# Mutating a minibinder against a SnoaL-like domain

The surface this binder covers is mostly helical, with a short loop and strand along one edge. It belongs to a bacterial SnoaL-like domain protein, and it mixes aromatic side chains with serines and charges of both signs. Every structure here is predicted, and each binding outcome is computed from the modelled interface, not measured.

Target sequence: MVSNKVQRFLNSWKEGVIAIGKVYVNGGDYKKYAQEFISSHYAFSTEKVLFKPTFTKTKIFRNAQDEALSYFVKGDCEEDHGFALKPWEAITLKELNTIEENELIVAMGTLSFKPINLDQTTLVAFTFLLIDIDNALKIKVHHSSPVL

Starting binder, 73 residues: SRRERFLRRQIKKHGGFFRVFFQVYLEDAKKEGAEDPEAAAFRRLRELVLDRYPDFEEDLDAITNGELLEIIN

The two are predicted to dock like this:
């Protein structure tokens, strides 16, 4: 069922973001792992990908893999701080709505991000356009915004 | 089978992703005092593989823990 496949994708995505942070804190090669995370979840290698991360203000869209990497783990872009390098203790799905049209799946919902050592969570609204590549869902369009 | 070989190839292609999780899960199981930390870590790793490849449950069941560890390393 579409909802179950989307929820499993989101579990993998959430676990990936948390793990980047754990690798970072432990002094591991978090940038290499983040590249693998992006390759596993985003369709950059085979498709055009459109990505507006939650907190970008100057380089708003990250439509190349290295631009997406910079958002998650801090590259050369001045505005980036490494979203995954917060690090996050837990990421919780709060709401999920899906539309399936032909071979495309749209998922729209909210995620609550709980940082390590802070009480306040960050609530984010997301939209994913998901496609099936080699029997795994990958992101073709990702847009997110903060919920204020 | 062809499906099992495909799954093995995909797990190996993303082995770096899965390997980090196995390490994390193993450490978590040890901290939680699990009687068999490796078994607990493999259960969570297998769920993660199913999160990526949900249609391949039977094919994953055919892969032993030892084989899975070799594939991701």
């Amino acid at each position: 069922m579409v909802s179950n496949k989307v929820q499993r994708f989101l579990n993998s995505w959430k676990e990936g973001v948390i793990a980047i942070g754990k690798v970072y804190v432990n002094g591991g090669d978090y940038k290499k792992y983040a590249q693998e995370f992006i390759s596993s979840h985003y369709a950059f290698s085979t498709e055009k990908v459109l990505f507006k991360p939650t907190f970008t203000k100057t380089k708003i869209f990250r439509n190349a893999q290295d631009e997406a990497l910079s958002y998650f783990v801090k590259g050369d872009c001045e505005e980036d701080h490494g979203f995954a390098l917060k690090p996050w203790e837990a990421i919780t799905l709060k709401e999920l709505n899906t539309i399936e049209e032909n071979e495309l799946i749209v998922a729209m919902g909210t995620l609550s991000f709980k940082p390590i050592n802070l009480d306040q969570t960050t609530l984010v609204a997301f939209t994913f356009l998901l496609i099936d590549i080699d029997n795994a869902l990958k992101i073709k369009v990702h847009h997110s915004s903060p919920v204020l | 089978s062809r499906r099992e070989r495909f799954l093995r190839r995909q797990i190996k292609k993303h082995g770096g992703f899965f390997r980090v999780f196995f390490q994390v899960y193993l450490e978590d199981a040890k901290k939680e005092g699990a009687e068999d930390p490796e078994a607990a870590a493999f259960r969570r790793l297998r769920e993660l593989v199913l999160d990526r490849y949900p249609d391949f449950e039977e094919d994953l069941d055919a892969i032993t823990n030892g084989e899975l560890l070799e594939i991701i390393n």

The binder's first helix lays F17, V20 and F21 around the target's Y33, while its second helix and the following loop run past the target's R8, S12 and N135. Each mutant is compared with the template, the best design so far, which to begin with is the starting binder.

## R52M

Q: What happens when arginine 52, in the binder's second helix, becomes methionine?

A: R52M is predicted to be very harmful. The arginine hydrogen-bonds to the target's S40 and to the backbone of S40 and L137, and rests against H41. Methionine only grazes S12, S40, N135 and A136. It is long and flexible too, but cannot donate those hydrogen bonds, which probably explains the loss.

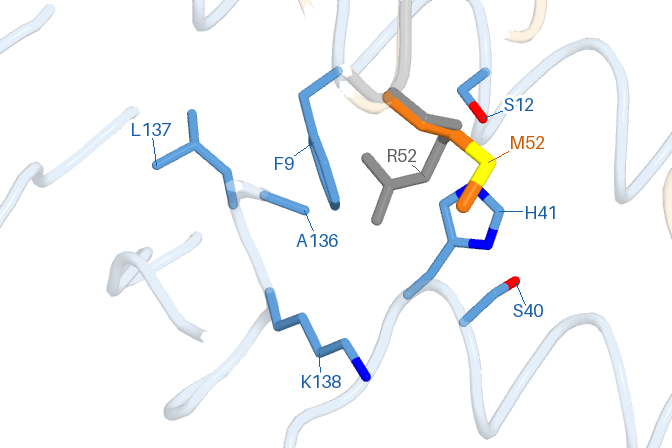
R52M near the target's S40, H41 and L137, with the old side chain in gray, the new one in orange and target residues in blue. These views use one predicted model apiece and draw its polar contacts as dashes; some don't hold up in repeat predictions, and the text doesn't count them.

## D51A

Q: Next door, what does trimming the binder's D51 to alanine do?

A: The prediction is that D51A does great harm. Aspartate lies against the target's R8 and forms a salt bridge with it. Alanine has no way to make that pairing, and the mutant cannot be placed reliably on the target.

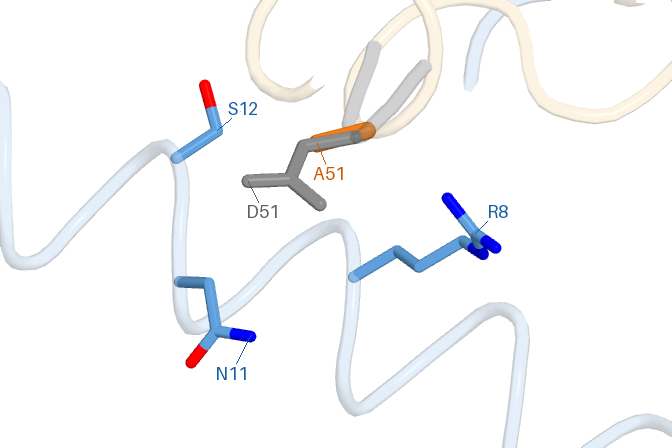
D51A beside the target's R8, N11 and S12.

## D51T

Q: How about threonine, a small polar residue, at the same position?

A: D51T is also predicted to be very harmful, and the model finds no dependable binding position. A neutral hydroxyl on a branched side chain appears to be a poor substitute for the carboxylate that faces the target's R8.

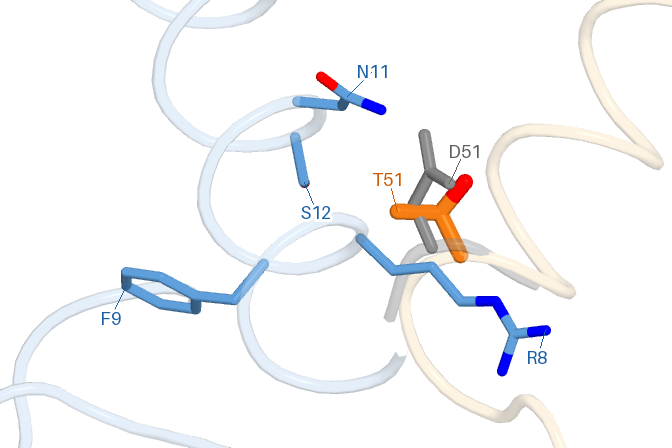
D51T with the target's R8, F9, N11 and S12.

## R52W

Q: What does tryptophan do in place of the binder's R52?

A: Severe harm is predicted for R52W, and no convincing complex emerges. Tryptophan has one hydrogen-bond donor in a rigid ring, which seems unlikely to reach the target's backbone at both S40 and L137 as arginine does.

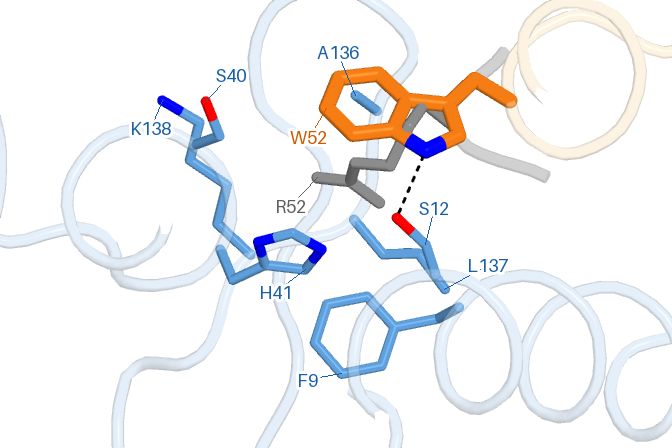
R52W near the target's S40, H41 and L137.

## K13A + R52E

Q: Suppose K13 in the binder's first helix becomes alanine while R52 becomes glutamate?

A: Together they are predicted to be very harmful. In the template, K13 only brushes the target's D134, whereas R52 is hydrogen-bonded to S40 and L137. The mutant's placement is uncertain, and this pair alone cannot tell us which mutation is responsible.

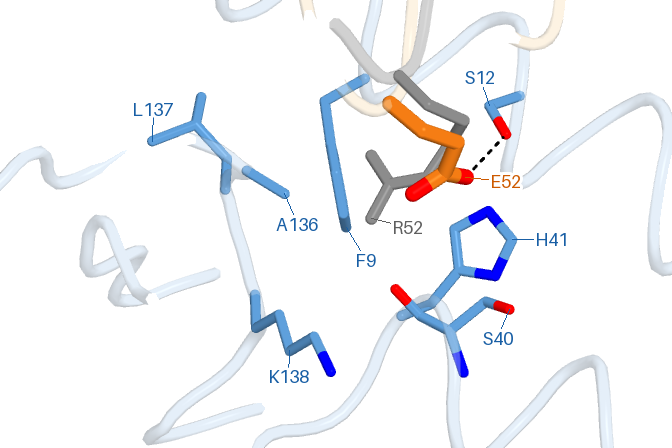
The R52E mutation of the pair, with the target's S40, H41 and L137.

## R52E

Q: And R52E with K13 left in place?

A: By itself, R52E is predicted to do great harm, again without a trustworthy complex, so K13A is not needed to explain the previous result. Backbone carbonyl oxygens call for hydrogen-bond donors, and glutamate offers acceptors and a negative charge. The target's S40 and L137 appear to want what arginine supplies.

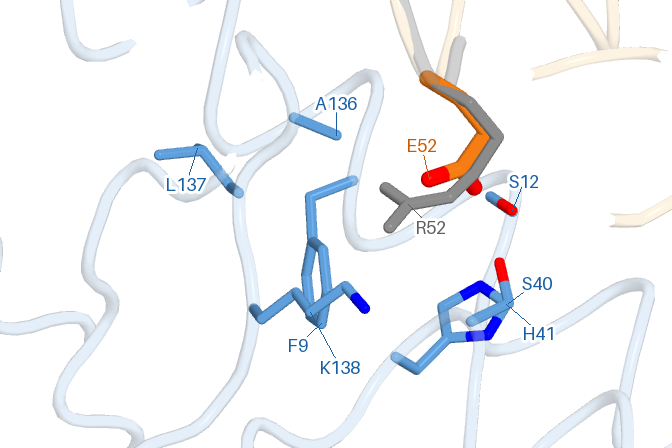
R52E laid onto the earlier design's pose, near the target's S40, H41 and L137.

## D51E

Q: What if the binder's D51 keeps its charge and grows by one carbon?

A: D51E is predicted to be very harmful. Glutamate could in principle pair with the target's R8, yet the model cannot settle on how the mutant binds. Charge alone is apparently not enough, and the shorter aspartate may put its carboxylate just where it is needed.

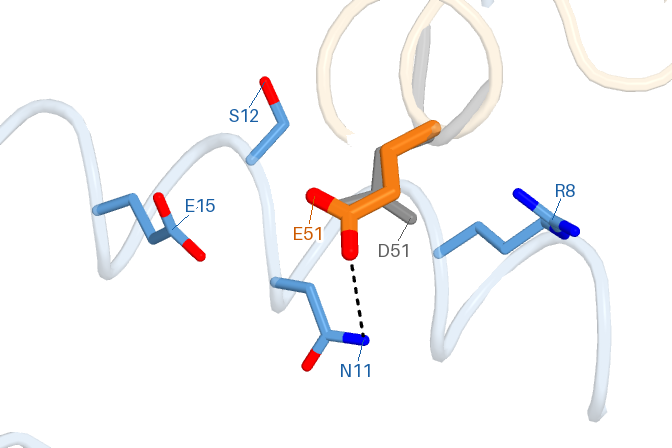
D51E with the target's R8, N11, S12 and E15.

## K13N + D55Y

Q: How does the binder fare with asparagine at 13 and tyrosine at 55, in the loop after the second helix?

A: The model predicts great harm from this pair. N13 gives up the lysine's faint touch on the target's D134, and Y55 replaces a salt bridge to the target's K5 with a hydrogen bond. Losing that charge pair is a plausible cause, but neither mutation is tested alone.

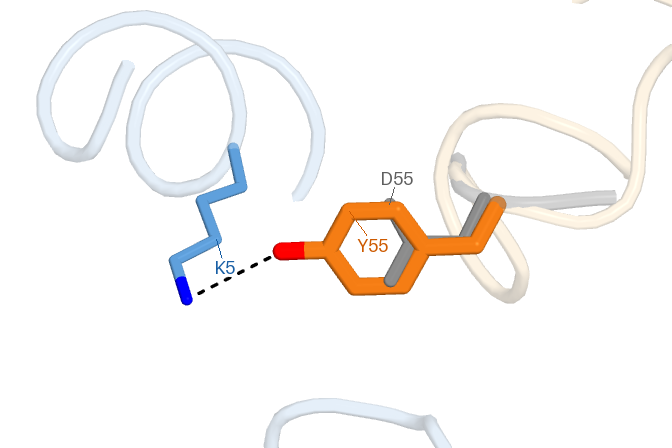
The D55Y mutation of the pair, beside the target's K5.

## D51Y

Q: What comes of putting tyrosine at the binder's position 51?

A: D51Y comes out as very harmful in the prediction. Aromatic rings can stack against arginine, but no reliable complex shows this one doing so with the target's R8. The ring is uncharged and much larger than the aspartate it replaces.

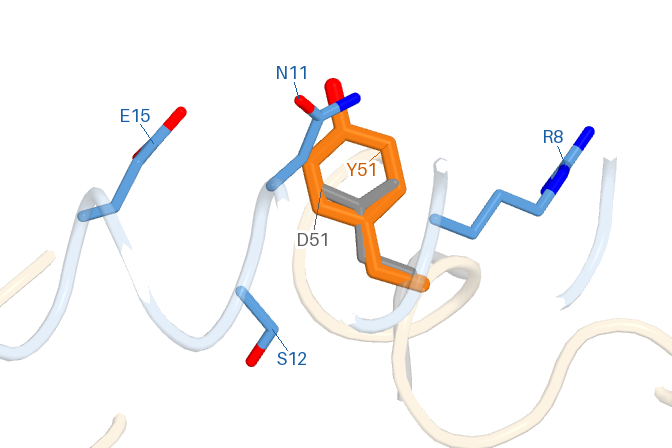
D51Y with the target's R8, N11, S12 and E15.

## D51I

Q: And isoleucine there?

A: Great harm is predicted for D51I too, with the binder's placement left in doubt. A branched hydrocarbon cannot form the salt bridge to the target's R8. Taken together, the replacements suggest that this position needs both the charge and the compact shape of aspartate.

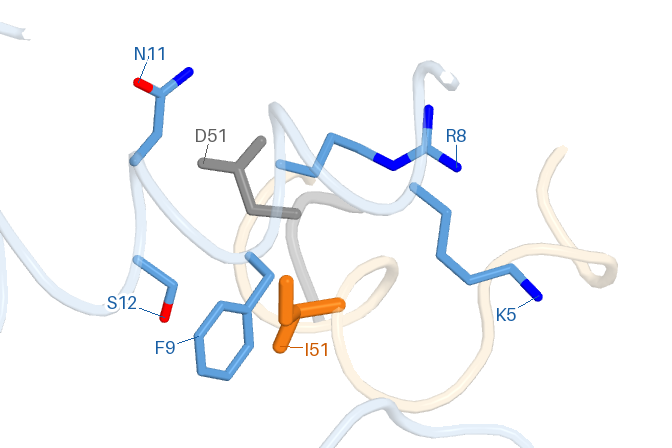
D51I near the target's K5, R8 and S12.

## R44K

Q: What follows from exchanging arginine for lysine at 44, in the binder's second helix?

A: R44K is predicted to be helpful. The arginine hardly reaches the target's E15, while lysine forms a salt bridge with it, perhaps because its smaller tip fits more easily.

The binder's other contacts shift as well. F17 gains the target's G16 and L50 gains R8, while F21 leaves G16, A19 and Y33. The benefit may therefore come partly from this resettling. R44K is carried forward in the new template.

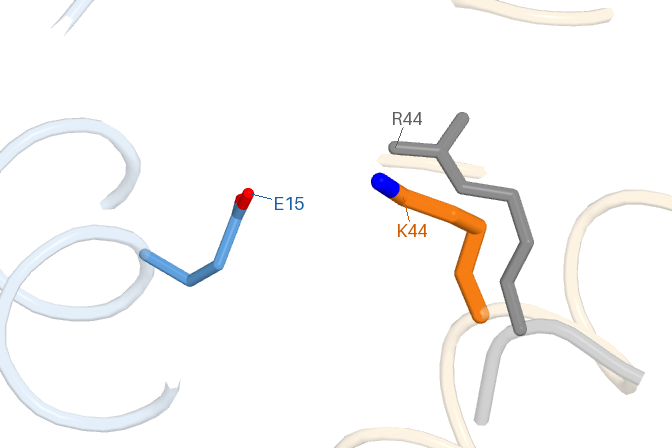
R44K beside the target's E15.

## H14L

Q: What does leucine do in place of H14, in the binder's first helix?

A: H14L is predicted to be harmless, though no better. Leucine rests against the target's S40 as histidine does. The binder's R52 loses its hydrogen bond to the S40 side chain at no evident overall cost, so that particular bond may be dispensable. The template keeps H14.

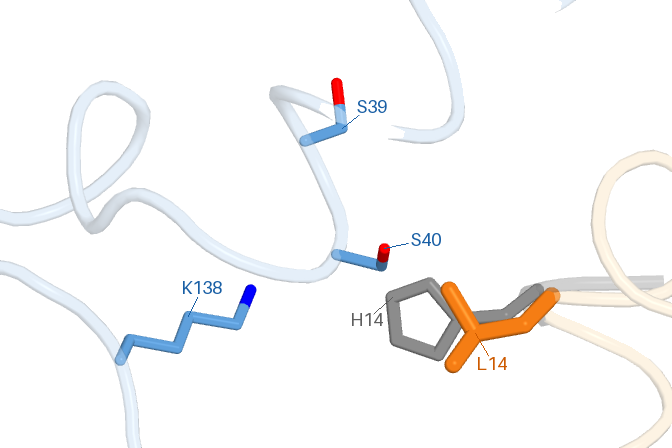
H14L with the target's S39, S40 and K138.

## F17Y + Y25F

Q: What if the binder's first helix gains a hydroxyl at 17 and loses one at 25?

A: This exchange is predicted to be harmful. Y17 keeps the target's Y33, E36 and F37, including the backbone hydrogen bond to E36, but loses G16 and H41. F25 cannot make the tyrosine's hydrogen bond to E15 and scarcely meets it.

The binder's F21 returns to G16, A19 and Y33, while K13 loses a salt bridge that it makes to D134 in this template. Either mutation could account for the decline, and neither is kept.

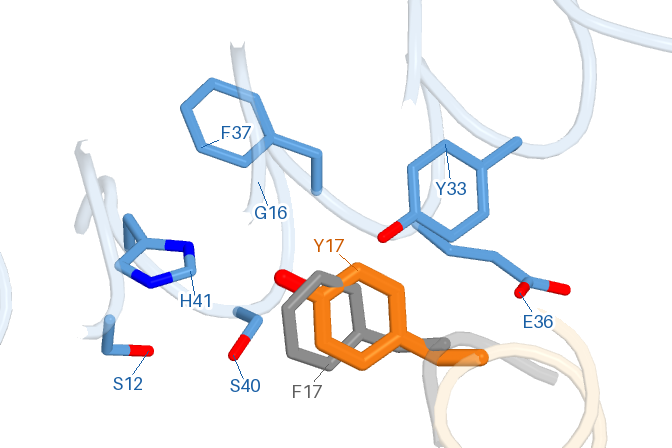
The F17Y mutation of the pair, among the target's G16, Y33, E36, F37 and H41.

## Q10F

Q: How does phenylalanine fare at position 10 of the binder's first helix?

A: The model predicts that Q10F is helpful. Glutamine just skims the target's D134, whereas the ring lies against both D134 and N135, taking over from the binder's F6. F17 also gains a backbone hydrogen bond to the target's Y33. A broad ring may cover this loop well, although the contacts show more of a handover than a gain there. The template now carries Q10F + R44K.

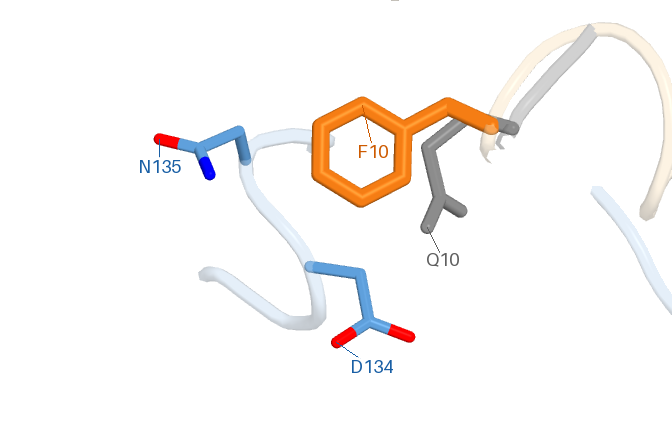
Q10F beside the target's D134 and N135.

## F10Q + F21Q

Q: What if position 10 returns to glutamine and F21, further along the same helix, becomes glutamine too?

A: The pair is predicted to be helpful. F21 touches only the target's E15 in the template, but Q21 lies against E15 and Y33 and hydrogen-bonds to Y33. Q10 withdraws from the target's loop, and the binder's F6 returns to it. H14 gains a hydrogen bond to S40, while F17 gives up its packing with G16 and E36 and its backbone bond to Y33.

This mutant differs from the earlier R44K template only by F21Q, and it beats a design that had already beaten that one. F21Q therefore earns credit, probably because an amide suits the tyrosine hydroxyl and nearby glutamate. The template becomes F21Q + R44K.

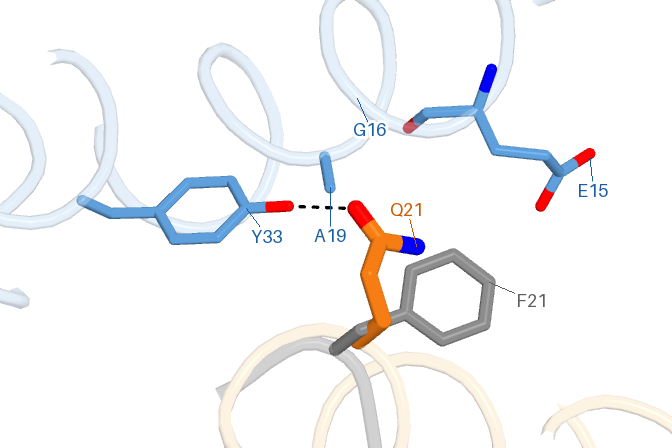
The F21Q mutation of the pair, with the target's E15, G16, A19 and Y33.

## F56Y + N65D

Q: What about tyrosine at 56 in the binder's loop, together with aspartate at 65 in its fourth helix?

A: These are predicted to be harmless, with no clear gain. Y56 still lies on the target's N135 and adds a hydrogen bond to it, while position 65 makes no lasting contact either way. A bond at an exposed site may merely replace one to water. The template is unchanged.

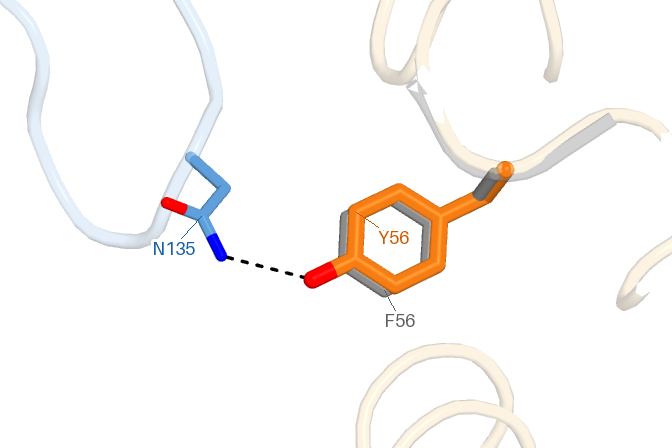
The F56Y mutation of the pair, beside the target's N135.

## F17K

Q: What happens when lysine replaces the binder's F17?

A: F17K is predicted to be very harmful. Phenylalanine nestles among the target's Y33, F37, S40 and H41. Lysine keeps Y33 and S40 and picks up E36, including a backbone hydrogen bond, but loses F37 and H41.

The binder's K13 salt bridge to D134 and H14 hydrogen bond to S40 also go, and new packing by V24 on K22 and L48 on E15 does not compensate. A slender, charged chain probably fills this aromatic patch poorly.

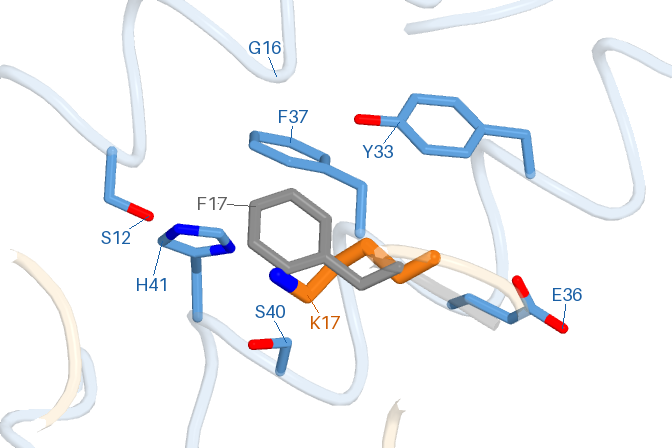
F17K among the target's Y33, E36, F37, S40 and H41.

## H14T

Q: What does threonine do at the binder's position 14?

A: H14T is predicted to be harmless, leaving things about level. Histidine rests on the target's S40 and hydrogen-bonds to it, while the shorter threonine hardly reaches it. As with leucine, the result suggests that little depends on this side chain. The template keeps H14.

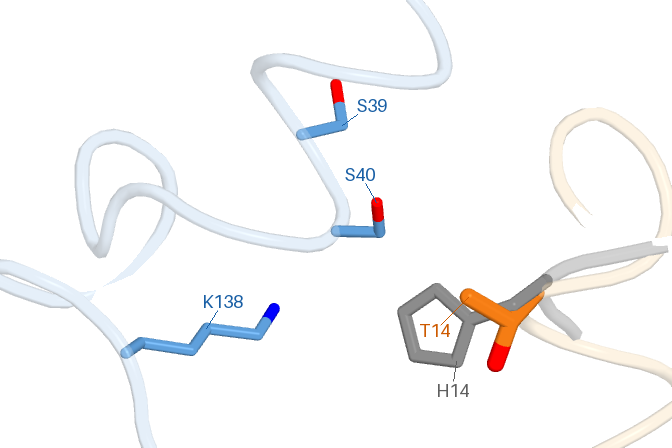
H14T with the target's S39, S40 and K138.

## What this target wants

The best design is the starting binder with F21Q + R44K. It is predicted to bind far better than the start, and its interface is modelled with confidence.

Final sequence: SRRERFLRRQIKKHGGFFRVQFQVYLEDAKKEGAEDPEAAAFRKLRELVLDRYPDFEEDLDAITNGELLEIIN

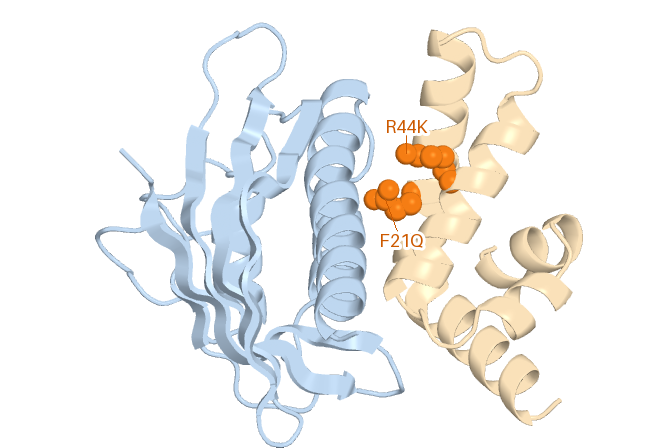
The whole final complex, with the target in pale blue, the binder in pale orange and the side chains that differ from the start as orange spheres.

The predictions favor three anchors on the binder: a short acid, D51, against the target's R8; an arginine, R52, donating hydrogen bonds to the backbone of S40 and L137; and a nonpolar ring, F17, among Y33, F37 and H41. They disfavor every replacement tried at 51 and 52, even glutamate for aspartate, as well as lysine at 17.

Around these anchors, they favor glutamine at 21, where it can hydrogen-bond to the target's Y33, and lysine at 44, although its salt bridge to E15 is not among the final model's steady contacts. Keeping the binder's Y25 against E15 and D55 against K5 looks prudent, but the evidence comes only from double mutants.

In the models, the target's D134 and N135 loop accepts a ring from binder position 6 or 10. Position 14 tolerates leucine or threonine, and added hydrogen bonding at 56 brings no evident gain in the pair tested. The predictions favor exploring such edge positions while leaving the anchors intact.